The target is a Nudix hydrolase domain-containing protein from Mesorhizobium.

Target sequence: MLEAALVTDRSPSETLTHAGGVVYRSRDGSVEFLLVTARRQPGEWVLPKGHIEEGEQPDQAAVREVEEEAGVRTRVVRPLGDLELVVYGQPQRIAFFLMLAAGDGEDREGRRFGWFGLEEALSRITFAESRELIARAAGLLEKAR

Starting antibody Fv, numbered sequentially along each chain: VH: QVQLVQSGAEVKKPGESVKVSCKASGYTFNYHALHWVRQAPGQGLEWMGWIIPAVGLTQYNEKFKGRVTITADKSTSTAYMELSSLRSEDTAVYYCARLNNNYGYWGQGTTVTVSS VL: DIQMTQSPSSLSASVGDRVTITCKASQNINERLAWYQQKPGKAPKLLISSASKLQSGVPSRFSGSGSGTDFTLTISSLQPEDFATYFCQQDRTPPFTFGQGTKVEIK

Here is the predicted structure of the unmutated complex.
Amino acid sequence: MLEAALVTDRSPSETLTHAGGVVYRSRDGSVEFLLVTARRQPGEWVLPKGHIEEGEQPDQAAVREVEEEAGVRTRVVRPLGDLELVVYGQPQRIAFFLMLAAGDGEDREGRRFGWFGLEEALSRITFAESRELIARAAGLLEKAR
Amino acid sequence: QVQLVQSGAEVKKPGESVKVSCKASGYTFNYHALHWVRQAPGQGLEWMGWIIPAVGLTQYNEKFKGRVTITADKSTSTAYMELSSLRSEDTAVYYCARLNNNYGYWGQGTTVTVSS
Amino acid sequence: DIQMTQSPSSLSASVGDRVTITCKASQNINERLAWYQQKPGKAPKLLISSASKLQSGVPSRFSGSGSGTDFTLTISSLQPEDFATYFCQQDRTPPFTFGQGTKVEIK
Repeated sequence: MLEAALVTDRSPSETLTHAGGVVYRSRDGSVEFLLVTARRQPGEWVLPKGHIEEGEQPDQAAVREVEEEAGVRTRVVRPLGDLELVVYGQPQRIAFFLMLAAGDGEDREGRRFGWFGLEEALSRITFAESRELIARAAGLLEKAR
Repeated sequence: QVQLVQSGAEVKKPGESVKVSCKASGYTFNYHALHWVRQAPGQGLEWMGWIIPAVGLTQYNEKFKGRVTITADKSTSTAYMELSSLRSEDTAVYYCARLNNNYGYWGQGTTVTVSS
Repeated sequence: DIQMTQSPSSLSASVGDRVTITCKASQNINERLAWYQQKPGKAPKLLISSASKLQSGVPSRFSGSGSGTDFTLTISSLQPEDFATYFCQQDRTPPFTFGQGTKVEIK
């Protein structure tokens, strides 16, 4: 399935710098998504992500970052796609994964977290690119049922 | 390839309503925001609102909230923008668009002329 | 609402000139700023996102810079196909407002 026009610039010379996830859980027959507040902008809700460390694969980094930021153990279900952002003047190329949660989480690193149903997650998430990743994740989860 | 194909030009009188369609292809319609933007003759672009079709979630520019309704039909991959209580100031080209920070795909535009 | 103010509203320039267009946001938008080119009768075309990220297929004579509230689009050597209207847009906070536009005219 062609990801329609969501062509992140995939220059072969560009290296992934960050990894993160759309983390979900099932609760009372519906799906909820994990959001965290931005470190420097606590009114902003974002997907958990962070820097890929030396020797680390992107999926390993996503699992580690979610646990560090929200205290949630996860497993990667599949890739969702890459984003390229400029953050404080620095380019970030970020691999995102669909991730299944094994726990409820806890506040970490001075950040709050929350579990939100699809509509509320889409409403709360600050950036359009992250909103589209949540929507894609929801579509994949719906088809898998 | 992404395509957004809009309905044809319309001529309306003040007080009427117009409903513009936008048929999407080349991507998964249900789970991506589709925006509506208008441009009056010789003027800049004005964001009207967006919809995520899977859940019917909308957000409107408050300027239009009482007059604009954005809907989607998932079975036909078609979004609609309805603007009511038309005035001459609503004469514009109306675009549907997929907008994000990495690309932009626009429909061809629909000219709506409001004249007495 | 975040207001986006472009400067100048129009300019006249010759092929080969360096052209600079500015965009000012009424509040901090970090790098959440896009530049569009629009030719008469056509839909806008995205040139630059995230203030400085050049889109695929856009000539390298286009560049963007800025962060926070002050942003600049530069065309290093104007070409005949660059005569158009240019818009900035912020995508940080709805409504996703556009600048009023800058028309770049020949001479």

Every structure and change in binding described here is computed, and none has been measured.

Heavy Y31, in CDR-H1, rests on target A135, R136 and G139. Is the Y31V variant predicted to be the better binder? No, it is predicted to be far worse, and the change is dropped. No reliable pose emerges, so the contacts cannot say why.

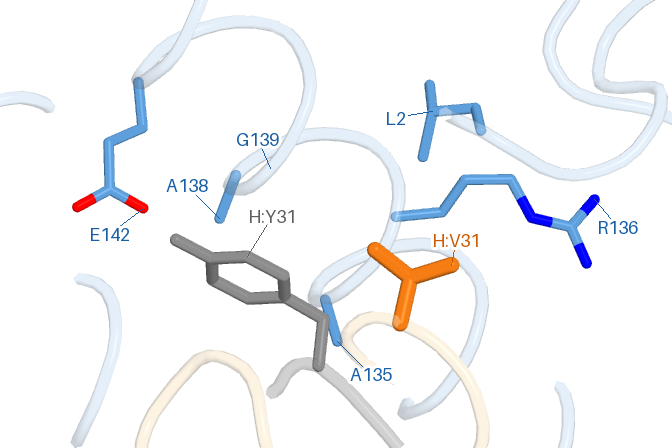
Heavy Y31V near target A135, R136 and G139, with the old side chain gray, the new one orange and target residues blue. Each close-up shows one of several predicted models, with close polar atoms joined by dashes; the description keeps to bonds found in a majority of the models.

Heavy A33, also in CDR-H1, only grazes target E132. Will the target be bound less tightly after A33E? No, it is predicted to be bound more tightly, and this becomes the parent sequence. The glutamate lies against target A128 and forms a salt bridge with R131. That charge pairing probably outweighs the loss of heavy N101's backbone hydrogen bond to target E129 and heavy Y103's contact with target L6.

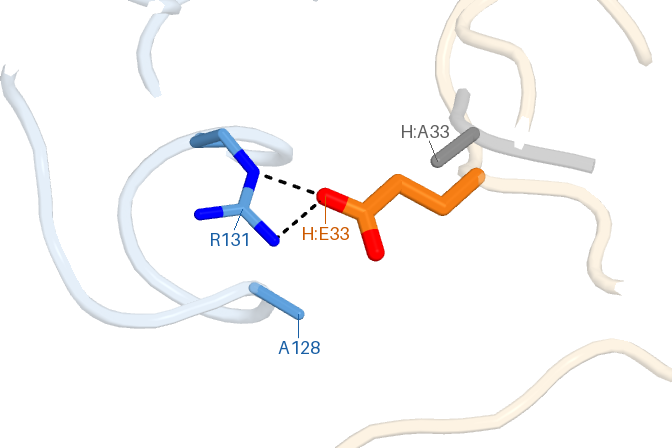
Heavy A33E beside target A128 and R131.

Heavy Y31 now touches target L2 and R136. Is Y31N bad news for binding? It is predicted to be neither good nor bad, so the tyrosine stays. Asparagine keeps only the R136 contact, suggesting that a ring is not essential in this parent sequence.

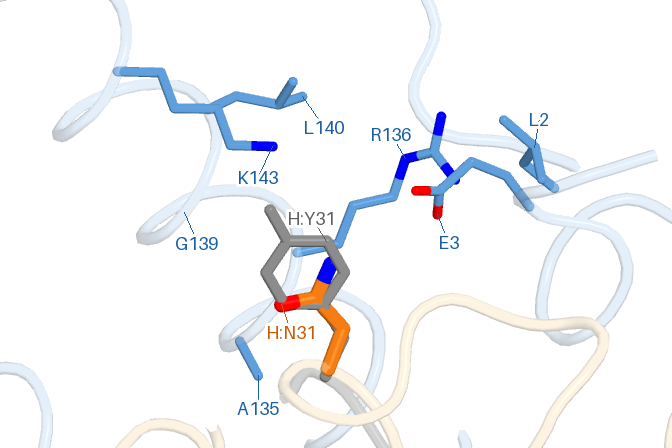
Heavy Y31N near target L2 and R136.

Heavy N100, in CDR-H3, contacts target A128 and E129 and hydrogen-bonds to E132. Would N100A bind less well than the parent sequence? Yes, it is predicted to, and it is discarded. Alanine makes no lasting contact. Heavy Y103 also loses its hydrogen bond to target E132, while heavy Y31 and light E31 lose contact with target R136 and Y88, respectively. The asparagine's amide, a good donor to a carboxylate, probably steadies the wider interface.

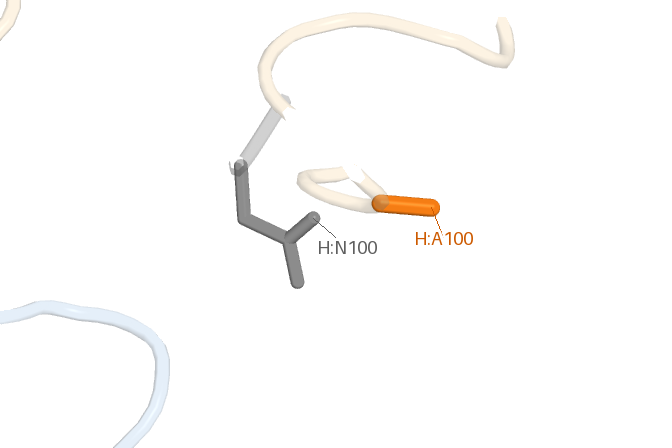
Heavy N100A, with the old binder laid onto the new pose and no target residue close enough to draw.

Heavy A54, in CDR-H2, has no consistent contact with the target. Is A54L predicted to be the better binder? Yes, by a wide margin, and it becomes the parent sequence. Leucine reaches target A135, and heavy V55 gains contact with target L122. The longer side chain likely buries nonpolar helix surface that alanine left uncovered.

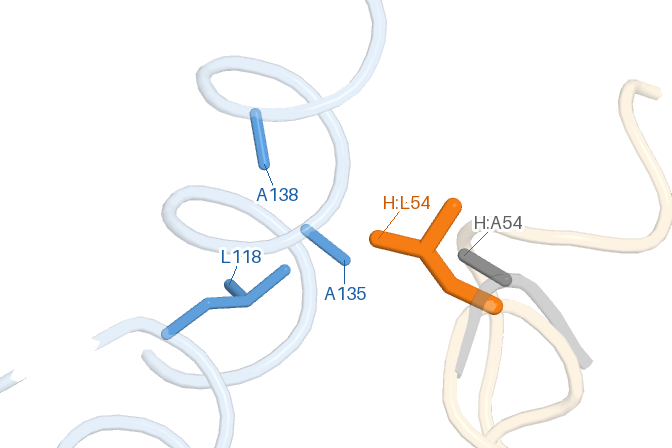
Heavy A54L near target L118, A135 and A138.

Heavy L54 sits against target A135. Will the target be bound less tightly after L54I? No, about equally tightly in the prediction, so leucine stays. Isoleucine touches target L118 as well as A135, while heavy V55 trades target L122 for E119. Either aliphatic shape seems to fit.

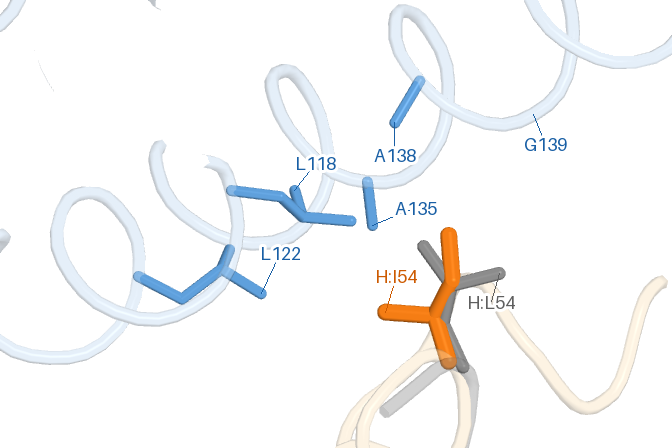
Heavy L54I near target L118, L122 and A135.

Is L54F, replacing that same heavy-chain leucine on target A135, bad news for binding? Yes, binding is predicted to weaken, and the change is rejected. The ring meets target L118, A138 and G139 instead of A135, and heavy L57 loses target S123. Phenylalanine may be too bulky to settle where leucine and isoleucine do.

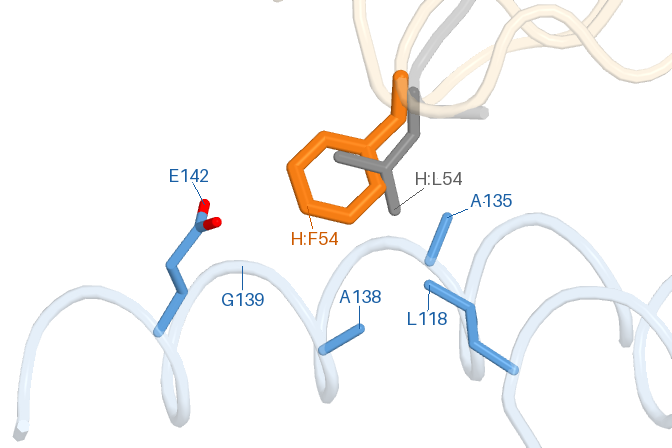
Heavy L54F beside target L118, A138 and G139.

In the current parent sequence, heavy Y31 again covers target A135, R136 and G139. Would Y31I bind less well? Yes, weaker binding is expected, so it is set aside. Isoleucine keeps A135 and R136 but misses G139. Light R92 gains a hydrogen bond to target Q41, but heavy E33 loses its backbone hydrogen bond to target E132, and heavy V55 loses target L122. Like valine, isoleucine branches next to the backbone, a shape that may fit poorly here.

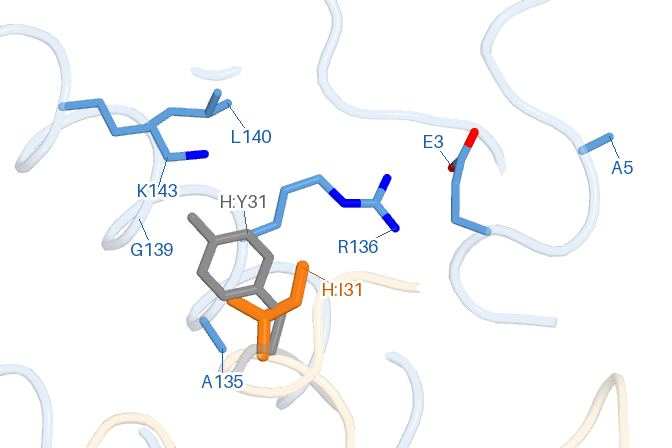
Heavy Y31I near target A135, R136 and G139.

The next step, heavy Y31K, replaces the same tyrosine on target A135, R136 and G139. Is this variant predicted to be the better binder? No, far worse, and it is not kept. Lysine touches only R136, and the pose shifts. Heavy E33 and Y103 lose their hydrogen bonds to target E132, and light E31 loses target V86. A positive charge beside an arginine may be what unsettles the interface.

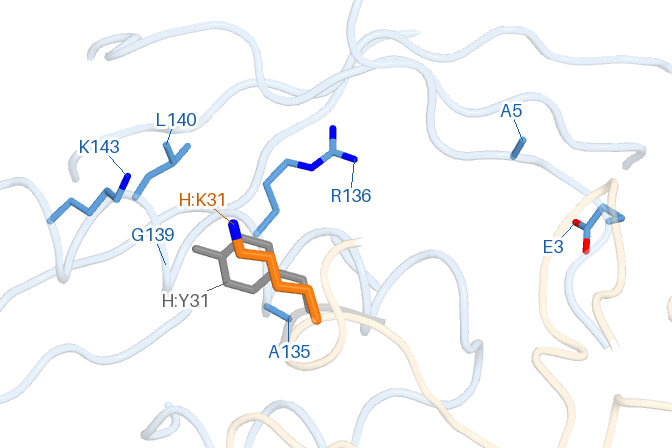
Heavy Y31K near target R136 and K143.

Heavy I52, in CDR-H2, leans on target R131. Will the target be bound less tightly after I52L? No, tighter binding is predicted, making this the parent sequence. Leucine keeps R131 and adds target L122 and A135. Heavy V55 also gains target E119, and light R92 hydrogen-bonds to target Q41. Moving the branch one carbon outward apparently fills the space between the helices better.

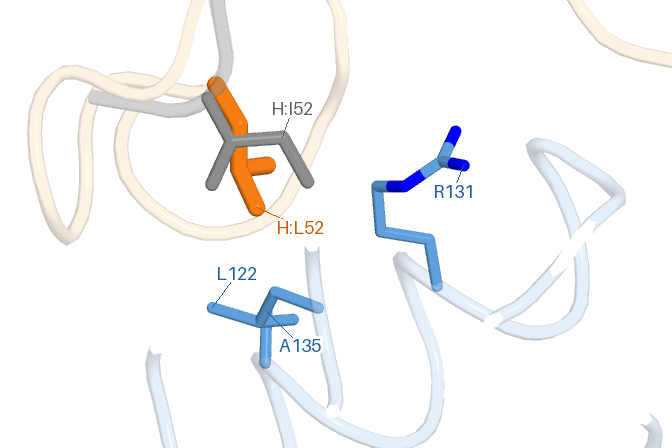
Heavy I52L among target L122, R131 and A135.

Light R32, in CDR-L1, lies against target F127 and forms a salt bridge with E129. Is R32Y bad news for binding? Yes, the predicted loss is large, and arginine stays. Tyrosine touches target L2, E3 and F127 and hydrogen-bonds to the L2 backbone, but the salt bridge is gone, and heavy L52 loses target A135. New contacts with the target's probably flexible N-terminus seem a poor substitute for the charge pair.

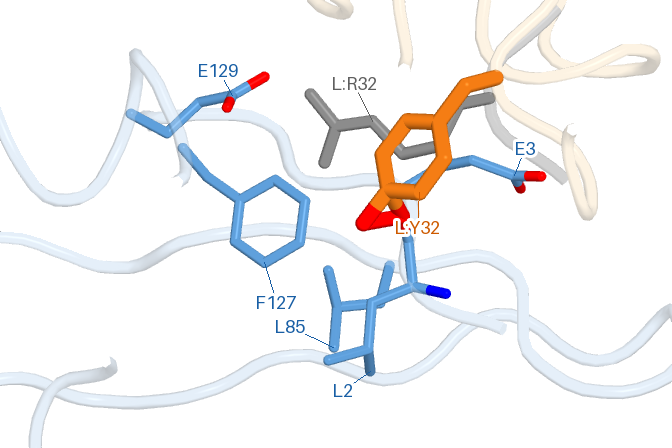
Light R32Y near target L2, E3, F127 and E129.

Heavy N101, in CDR-H3, just brushes target E84, L85 and E129. Would N101Y bind less well than the parent sequence? No, it is predicted to bind about as well, and it is not adopted. Tyrosine rests on target L83 and E129, and heavy Y103 gains target L6. There seems to be room for a ring, though the contacts do not explain why it brings no gain.

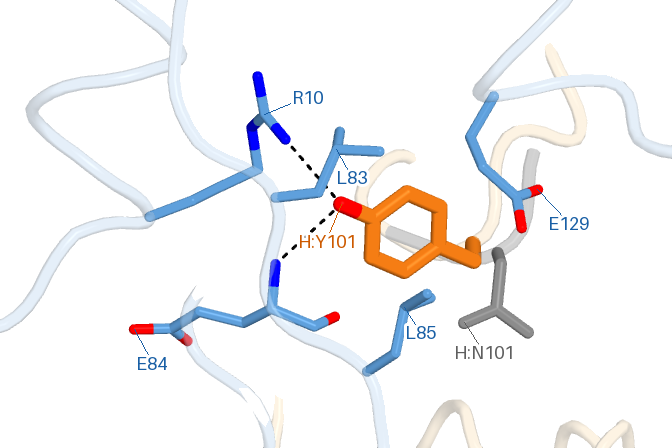
Heavy N101Y near target L83 and E129.

Heavy Y31 still spans target A135, R136 and G139. Is Y31R predicted to be the better binder? No, it is predicted to be worse and is dropped. Arginine keeps only A135 and brings its charge close to target K143, while heavy L52 loses target A135. As with lysine, repulsion from this basic patch is a plausible cause.

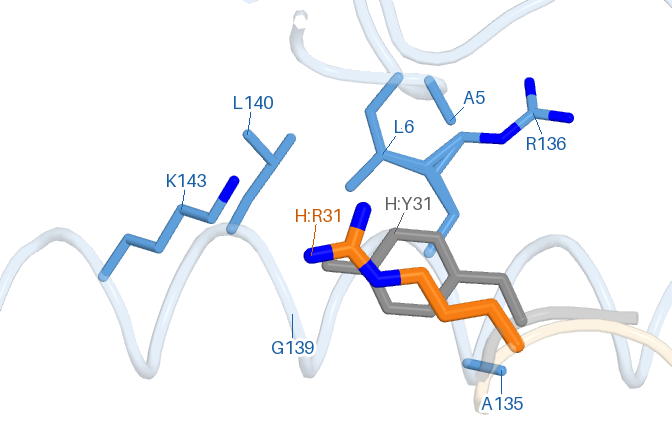
Heavy Y31R near target A135, R136 and K143.

Heavy N102, in CDR-H3, hydrogen-bonds to the backbone of target E84. Will the target be bound less tightly after N102T? No, predicted binding is about the same, and the parent sequence stands. Threonine only skims target E84 and L85, so the hydrogen bond appears to contribute little.

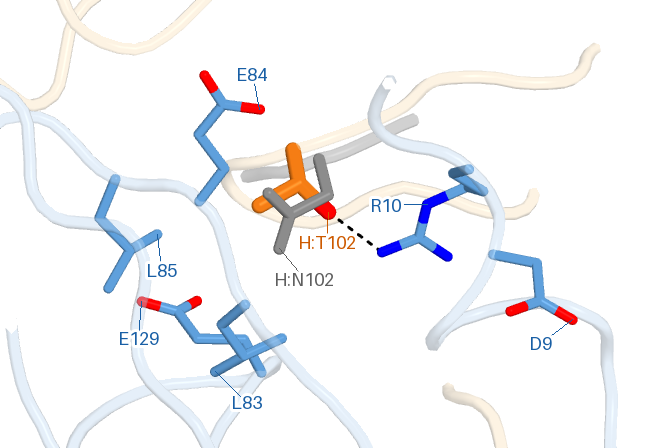
Heavy N102T near target E84 and L85.

Is N102S, at that same heavy-chain link to the target E84 backbone, bad news for binding? Neither good nor bad, the prediction says, and asparagine stays. Serine has no persistent target contact, which again suggests that little depends on this side chain.

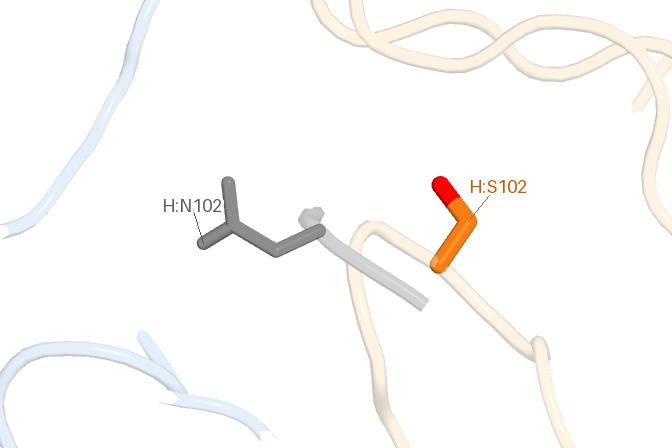
Heavy N102S, with the old binder laid onto the new pose and no target residue near enough to show.

The best design overall carries heavy A33E+I52L+A54L. It has a confidently modelled interface and is predicted to bind far better than the starting antibody.

Final sequence: VH: QVQLVQSGAEVKKPGESVKVSCKASGYTFNYHELHWVRQAPGQGLEWMGWILPLVGLTQYNEKFKGRVTITADKSTSTAYMELSSLRSEDTAVYYCARLNNNYGYWGQGTTVTVSS VL: DIQMTQSPSSLSASVGDRVTITCKASQNINERLAWYQQKPGKAPKLLISSASKLQSGVPSRFSGSGSGTDFTLTISSLQPEDFATYFCQQDRTPPFTFGQGTKVEIK

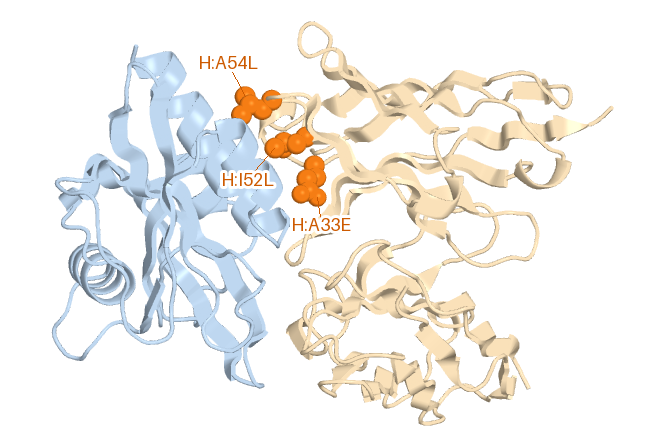
The final complex, with the target pale blue, the binder pale orange and side chains that differ from the start as orange spheres.

For this target, the predictions favor aliphatic side chains on the helical patch around its L118, L122 and A135: leucine at heavy 52 and leucine or isoleucine at heavy 54, alongside heavy V55 and L57. They also favor matched polar partners: glutamate at heavy 33 for target R131, asparagine at heavy 100 for target E132, and arginine at light 32 for target E129. Tyrosine suits heavy 31, where asparagine was comparable in an earlier parent sequence, and heavy 101 and 102 tolerate the changes tried. The predictions argue against positive charge, valine or isoleucine at heavy 31, phenylalanine at heavy 54, and giving up the polar contacts of heavy N100 or light R32.